The target is a PIN domain-containing protein from Archaea, or possibly a single domain of that protein.

Its sequence: MLGSLRESPRRSRMKSTILKALLDSTYLLPTFGIEIEGLTDEEVARLREAKIKGKVKLYCSPLSWIEIIGKVCREMEHAKIELDEIIDNAVKSLLKSRFYEWIHPNSEAVKLAFKLRRLGHKDNIDNLLYATSIKEGIILLTMDEDLKRFLTRNNLKTENLLDHKDLLEELEHHR

The starting design, a 64-residue minibinder: MKKKYKYFDFVVKVKGPNGTNLKFFQSVKDFKTKEEAKNFIKEKFEKNGFKVTSIRLIVFEEEK

Folding the sequences together gives this model.
């Protein structure tokens, strides 16, 4: 029984340590032709490969459509580009790819988002994304320093806020 | 080699009709070969007035 006990807890812990991350909408924009400063093609590829290999689970929120639609439409209007079929393929790429699972705020996350709003954080999409990450016990993948400052000022958890470089580093140390 | 691929993930660089350079991350699925998948993507963009300047495979998954 001695060897079994040591090995059993290790294998169980390794499976229970699969990283889970909820992406903010910034990380979804490259599918729609919008480049993100500080996010390289290699970094995107590494994250997607880690998902395929089962080292990480990546989540999206339907709330991100609000920001995606706004940003994509503004960018295409400025560039005077007709993208109807390209947008369809990009939407299918996002929804039908096996990179992302879609997650909704639960009741506890909604309650927390109300608290964040009352504390003065006015971006309710970010409130709901943060709250969802907290109540699900997962990483929030974001580069938003203003959110981090707000949370710190209000003595709220920030340890689950990572950017892609942080997450990739965590994946390097994960067995 | 009669394998079928679940998906291909490409970085697609294009030039728009007005000369604008754009870069897309696009996934496609259910193709037998990378070349068939690349041709599909090329045709989609060119039908809409883009000139495809590069298609590079970054991730793929084989069907088991």
């Amino acid at each position: 029984m001695l060897g079994s006990l040591r090995e059993s807890p290790r294998r169980s812990r390794m499976k229970s340590t699969i990283l889970k991350a909820l992406l903010d909408s910034t990380y979804l924009l490259p599918t729609f032709g919008i480049e993100i400063e500080g996010l390289t093609d290699e970094e995107v590829a590494r994250l997607r490969e880690a998902k395929i290999k089962g080292k990480v689970k990546l989540y999206c929120s339907p709330l991100s459509w609000i920001e995606i639609i706004g940003k994509v439409c503004r960018e295409m209007e400025h560039a005077k580009i007709e993208l109807d079929e390209i947008i369809d393929n990009a939407v299918k790429s996002l929804l039908k790819s096996r990179f992302y699972e879609w997650i909704h705020p639960n009741s506890e996350a909604v309650k927390l988002a109300f608290k964040l709003r009352r504390l003065g954080h006015k971006d309710n999409i970010d409130n709901l994304l943060y709250a969802t990450s907290i109540k699900e016990g997962i990483i929030l993948l974001t580069m938003d320093e203003d959110l981090k400052r707000f949370l710190t000022r209000n003595n709220l958890k920030t340890e689950n806020l990572l950017d892609h470089k942080d997450l990739l580093e965590e994946l390097e140390h994960h067995r | 080699m009669k394998k079928k691929y679940k998906y291909f993930d490409f970085v697609v660089k294009v030039k728009g009709p007005n000369g604008t350079n754009l870069k897309f991350f696009q996934s496609v699925k259910d193709f037998k070969t990378k070349e068939e998948a690349k041709n599909f993507i090329k045709e989609k963009f060119e039908k809409n007035g883009f000139k495809v300047t590069s298609i590079r495979l970054i991730v793929f998954e084989e069907e088991k």

The site on the target runs from a short stretch at P30 to E35, across a helix bearing D41, R48 and I52, to a second helical face around I86, N89 and S93 and the loop holding F99. The binder meets it with three strands and a helix. All structures and binding effects here are computed, and none come from measurements. Each candidate makes replacements in the best binder so far, called the reference.

Could T20W, K23N, F25K and V59L cost the binder some of its predicted grip? Yes, the grip loosens sharply, and no reliable bound arrangement emerges. In the reference, F25 lies against the target's P30, D41, V44 and R48, while K23 forms salt bridges with the target's E35 and D41. Losing both the ring and that charge pairing is a plausible cause.

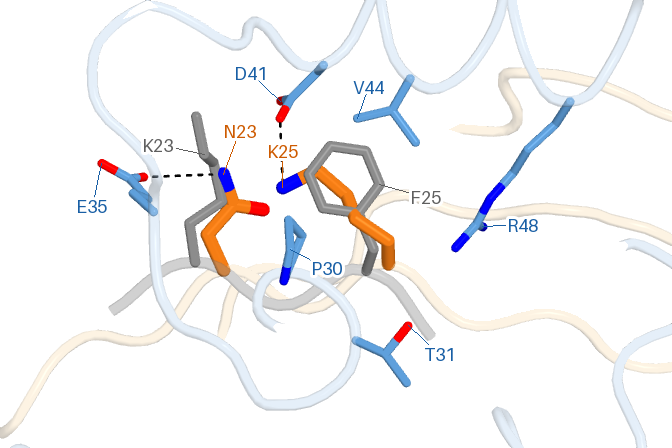
F25K and K23N near the target's P30, E35, D41 and R48, with old side chains gray, new ones orange and target residues blue. Each close-up shows one of several predicted models, with close polar atoms joined by dashes; only those that persist from model to model count as bonds in the text.

Relative to the reference, is the K6E, V11Y, F50I candidate predicted to bind more tightly or more loosely? More loosely. Y11 gains a hydrogen bond to the target's D41 backbone, but the smaller I50 no longer reaches the target's L83. The binder also shifts, and its D9 trades a salt bridge with the target's R48 for one with R98.

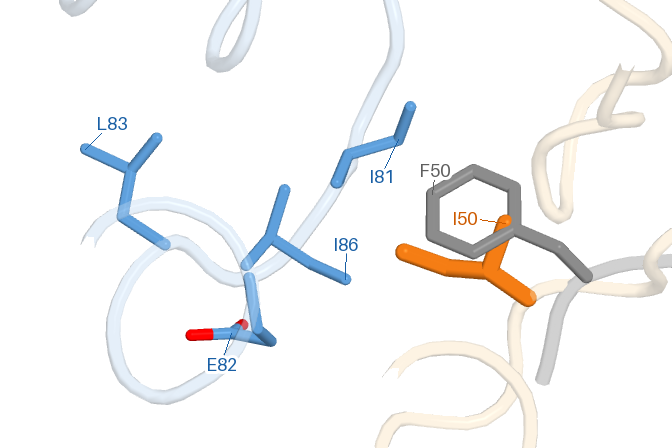
F50I beside the target's I81, L83 and I86.

Would Q26Y, I58V and V59K make the binder attach less well? Yes, less well, in the prediction. Y26 rests on the target's T31, N89 and A90 but lacks the glutamine's hydrogen bonds to T31 and N89. K59 gives up the valine's packing against the target's A45 and R48, and either loss could matter.

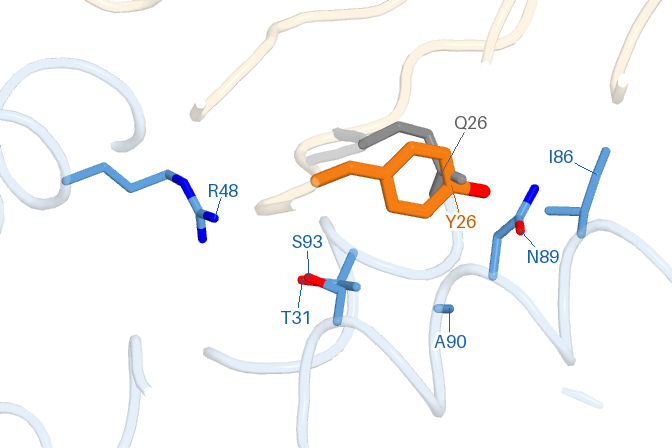
Q26Y among the target's T31, N89 and A90.

With K6Y, F25Q and F45L, is the binder expected to hold on as well as before? No, it holds on less well, with no dependable placement on the target. Once again F25 turns polar, and the binder's F45, which lay on the target's I86, shrinks too. Reduced hydrophobic packing is a likely explanation.

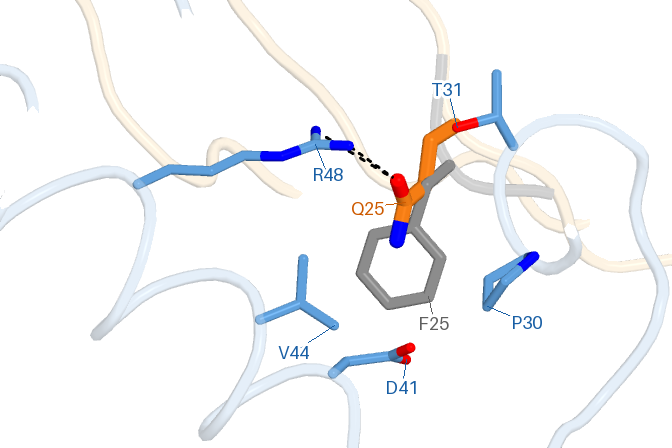
F25Q near the target's P30, V44 and R48.

Could F24Y, F25R and K44Y weaken the modelled grip? Yes, greatly, and the bound position becomes uncertain. Arginine at 25 would put a positive charge near the target's R48. Tyrosine at 24 adds a hydroxyl to a ring that sat against the target's nonpolar F32, G33 and I86. Both look unfavorable, though their effects cannot be separated.

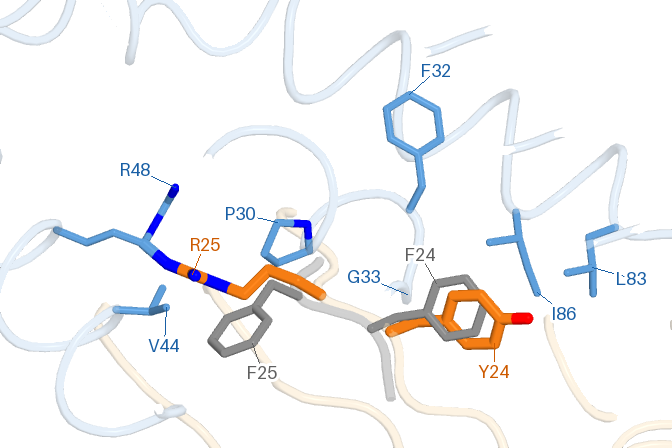
F25R and F24Y with the target's P30, F32, R48 and I86.

Is the V11T, N18A, F24Y, E61D candidate a tighter or a looser binder in the prediction? Far looser, again without a trustworthy placement. F25 is intact this time, so suspicion falls on the recurring F24Y, whose hydroxyl may find no partner. Still, the binder's N18 had a hydrogen bond to the target's A79 backbone, and its V11 and E61 also made contact.

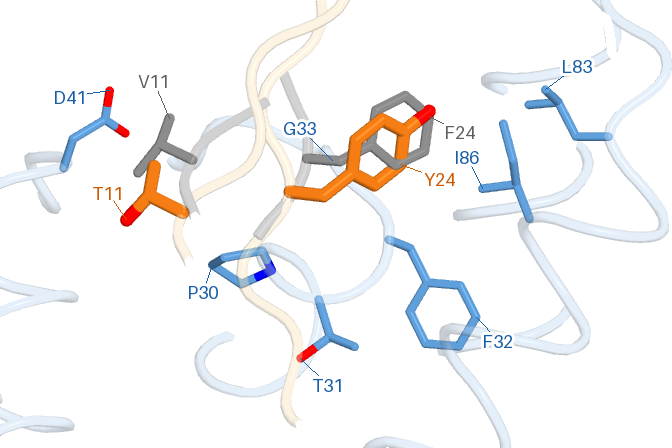
F24Y and V11T near the target's F32, G33, D41 and I86.

Would a candidate with L22M, Q26W and K44Q be expected to bind less well? No, it would bind better, and it becomes the reference. W26 keeps the hydrogen bond to the target's T31 backbone and spreads its ring over T31, I86, N89, A90 and S93. Tryptophan offers both a broad surface and a donor, a combination that may suit this spot. Meanwhile, Q44 picks up a hydrogen bond to the target's N89, and M22 lies on the target's G33 instead of I81, so the credit may be shared.

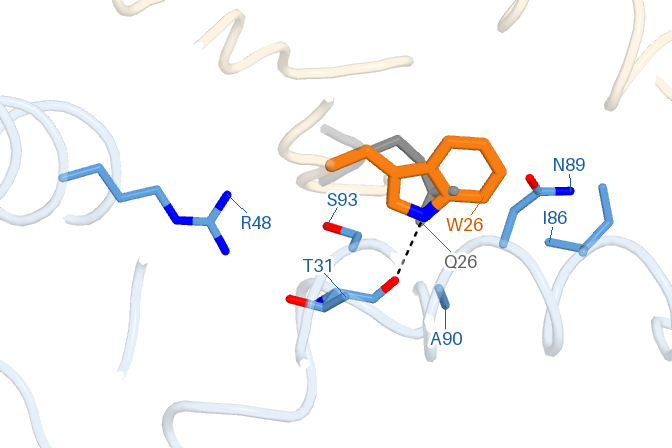
Q26W among the target's T31, I86, N89, A90 and S93.

After Y7A, T20K, S27N and N48D, does the binder still hold on as well? Yes, and the prediction is even better, so all four carry forward. D48 hydrogen-bonds to the target's backbone at D84, E85 and I86. These residues begin a helix, where exposed backbone NH groups typically welcome a carboxylate. K20 forms a salt bridge with the target's E75, and N27 adds packing on the target's S97 and F99. Together, these gains apparently outweigh the loss of the binder's Y7 contacts.

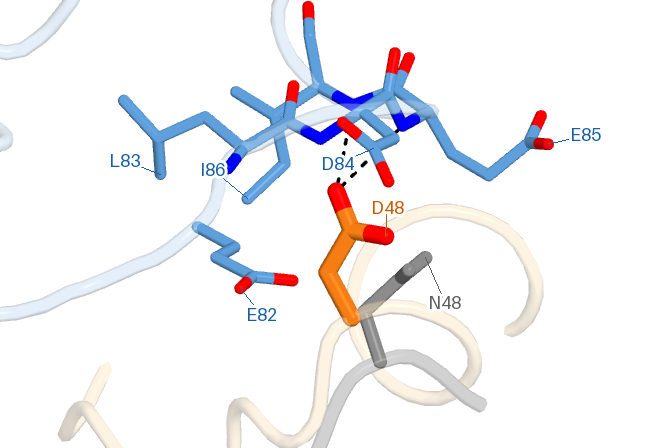
N48D beside the target's L83, D84, E85 and I86.

Could V59G cost the binder some grip? No, the predicted grip tightens, and this candidate becomes the reference. The valine had come to rest on the target's I52, which glycine hardly reaches. The binder's D9 now lies against the target's I52 and F99, and its I58 against R48. Removing bulk may let these neighbors settle, but the contacts give no clear explanation.

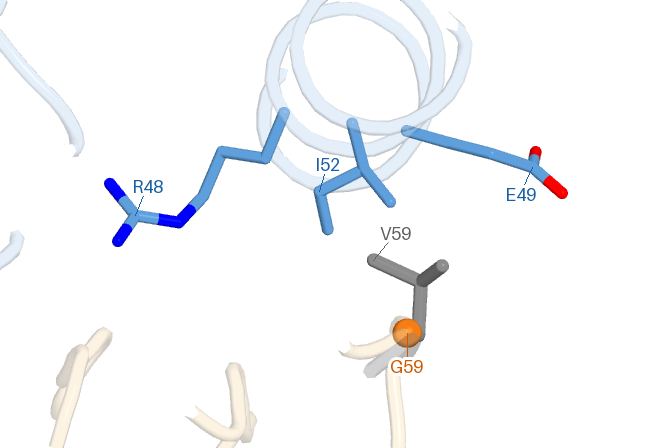
V59G near the target's R48, E49 and I52.

Do D9V, K20R, W26N and N27Q make for a tighter or a looser binder? A much looser one, as computed. The small N26 only grazes the surface that tryptophan covered, and V9 cannot form a salt bridge with the target's R48. The binder's F40 and Q44 also lose hold of the target's N89. A salt bridge from R20 to the target's E75 apparently cannot compensate.

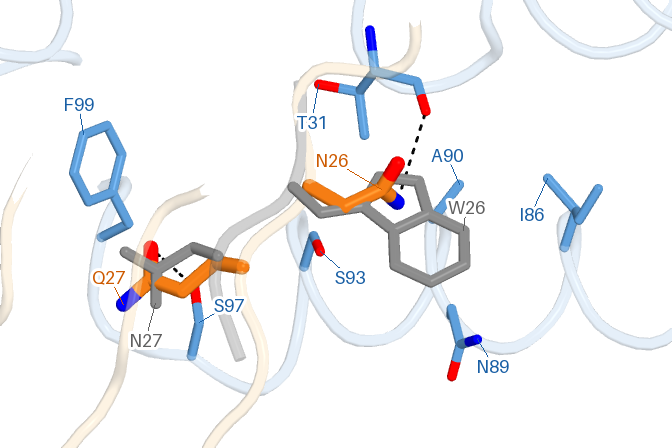
W26N and N27Q with the target's T31, N89, S93 and F99.

Would the D9E, F50M, E61Q candidate bind less well than the reference? Yes, less well, by prediction. E9 preserves the salt bridge with the target's R48, but neutral Q61 loses the one with K51. M50 keeps contact with the target's I86 and lets go of L83, much as isoleucine did. Those two losses are the more obvious suspects.

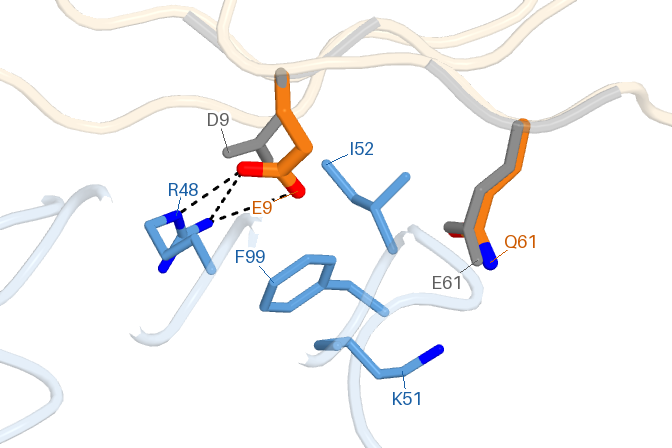
D9E and E61Q near the target's R48, K51, I52 and F99.

With D9Y alone, is the binder predicted to hold on as well as before? No, it holds on less well. Tyrosine still lies against the target's I52 and F99, but the salt bridge to R48 is gone, and new hydrogen bonds from the binder's N27 do not make up the difference. This single replacement suggests that negative charge serves position 9 better than extra ring surface.

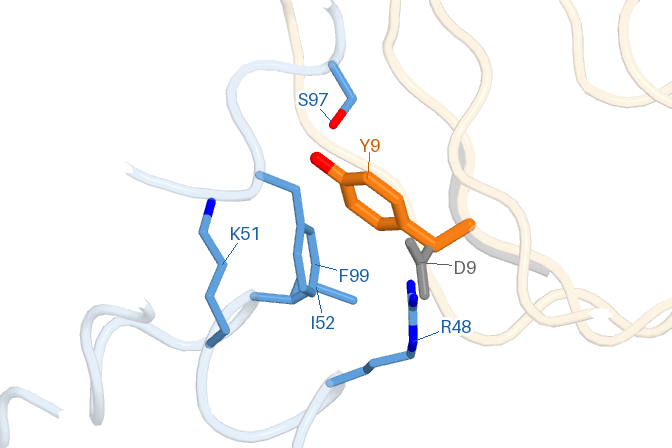
D9Y with the target's R48, I52 and F99.

Could N27D, F45Y and F60Q loosen the computed grip? Yes, by a wide margin. All three positions keep their contacts, and the only one lost is a hydrogen bond from the binder's D48 to the target's D84 backbone. Burying a charge beside the target's F99 or a hydroxyl beside its I86 could be costly, but the contacts do not account for so large a drop.

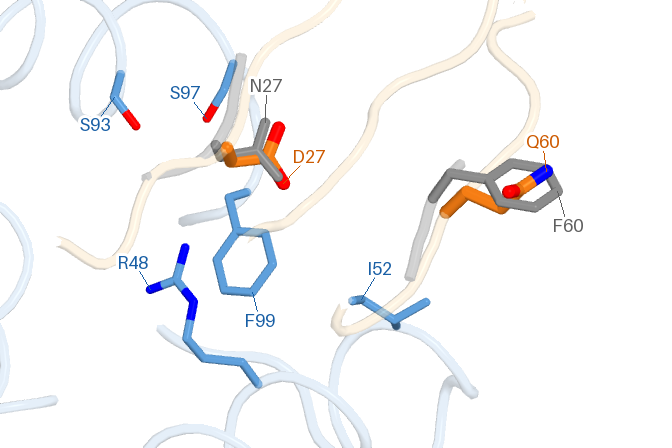
N27D and F60Q near the target's I52, S93, S97 and F99.

Compared with the reference, is the M22I, Q44R, E61G, E63D candidate tighter or looser? Far looser, in the model. R44 exchanges a hydrogen bond to the target's N89 for a salt bridge with E85. G61 loses both the salt bridge to the target's K51 and the packing on I52, and may also make its strand less stable.

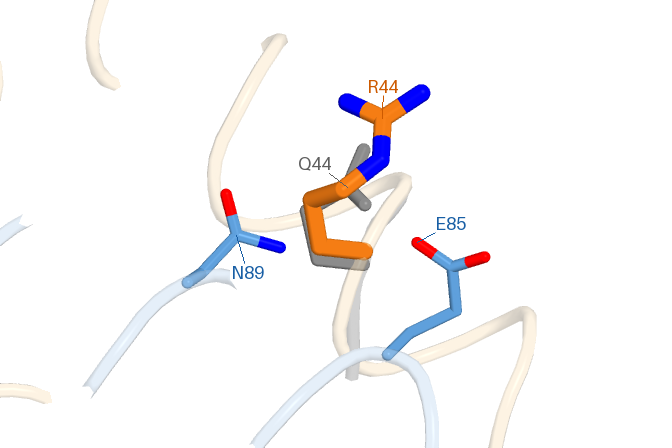
Q44R beside the target's E85 and N89.

Would F24R, F60Y, E61I and E63W leave the binder attached less well? Yes, far less well in the prediction, with no convincing bound arrangement. Arginine brings a charge to the nonpolar patch at the target's F32, G33 and I86, which probably suits it poorly. Isoleucine at 61 also removes the partner for the target's K51.

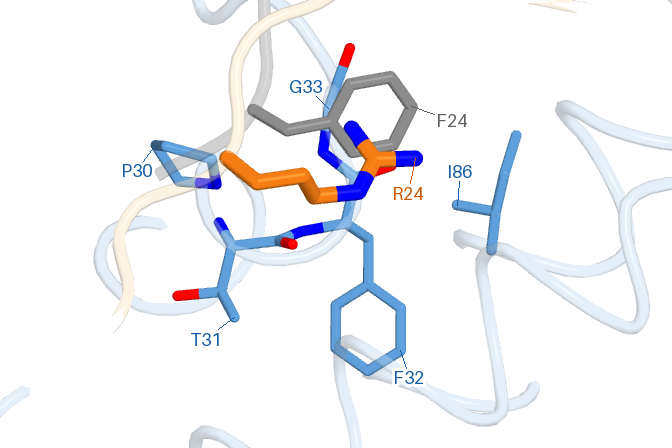
F24R near the target's F32, G33 and I86.

With F60W, does the binder still hold on as well as before? Yes, predicted binding is about the same, and the reference stays. Either ring merely brushes the target's I52, so the extra surface seems to have little to meet.

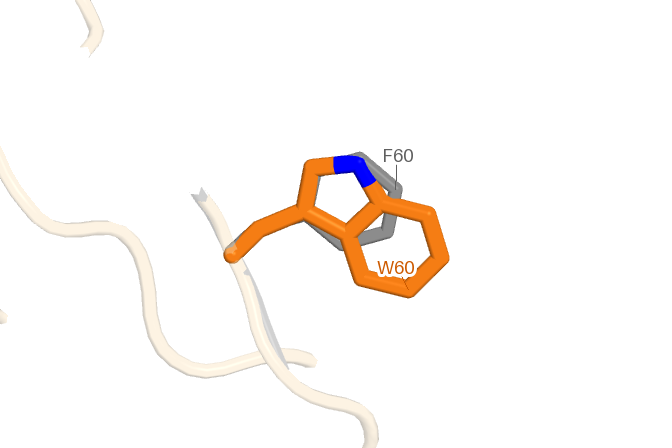
F60W, with no target residue close enough to be drawn.

The best design overall is the V59G candidate, which also carries Y7A, T20K, L22M, Q26W, S27N, K44Q and N48D. It is predicted to bind far better than the starting design, with a confidently modelled interface.

Its sequence: MKKKYKAFDFVVKVKGPNGKNMKFFWNVKDFKTKEEAKNFIKEQFEKDGFKVTSIRLIGFEEEK

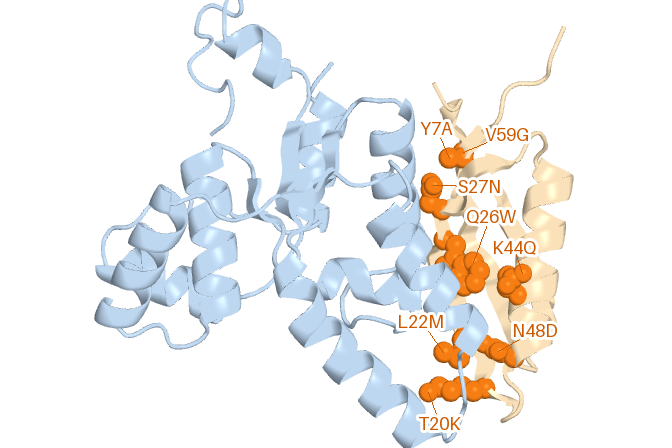
The whole final complex, with the target pale blue, the binder pale orange and side chains that differ from the start as orange spheres.

The predictions favor an aromatic center on the binder's second strand. F24 covers the target's F32, G33 and I86, F25 covers P30, V44 and R48, and W26 spans T31, I86 and N89. Backbone hydrogen bonds from binder positions 25 and 27 to the target's P30, T31 and S93 anchor that strand, while the binder's F45 and F50 add nonpolar cover around the target's I86.

Around this center, the predictions favor well-matched polar groups: acids at binder positions 9 and 61 for the target's R48 and K51, lysine at 23 for its D41, glutamine at 44 for its N89, and aspartate at 48 for the helix start at D84. Glycine is preferred over valine at binder position 59, and a larger ring at 60 adds nothing evident.

The replacements to avoid, on these predictions, are polar or charged side chains at binder positions 24 and 25, a small residue in place of W26, and loss of the acids at 9 and 61. Only D9Y and the changes V59G and F60W were tried alone, so the other preferences are inferences from replacements made together.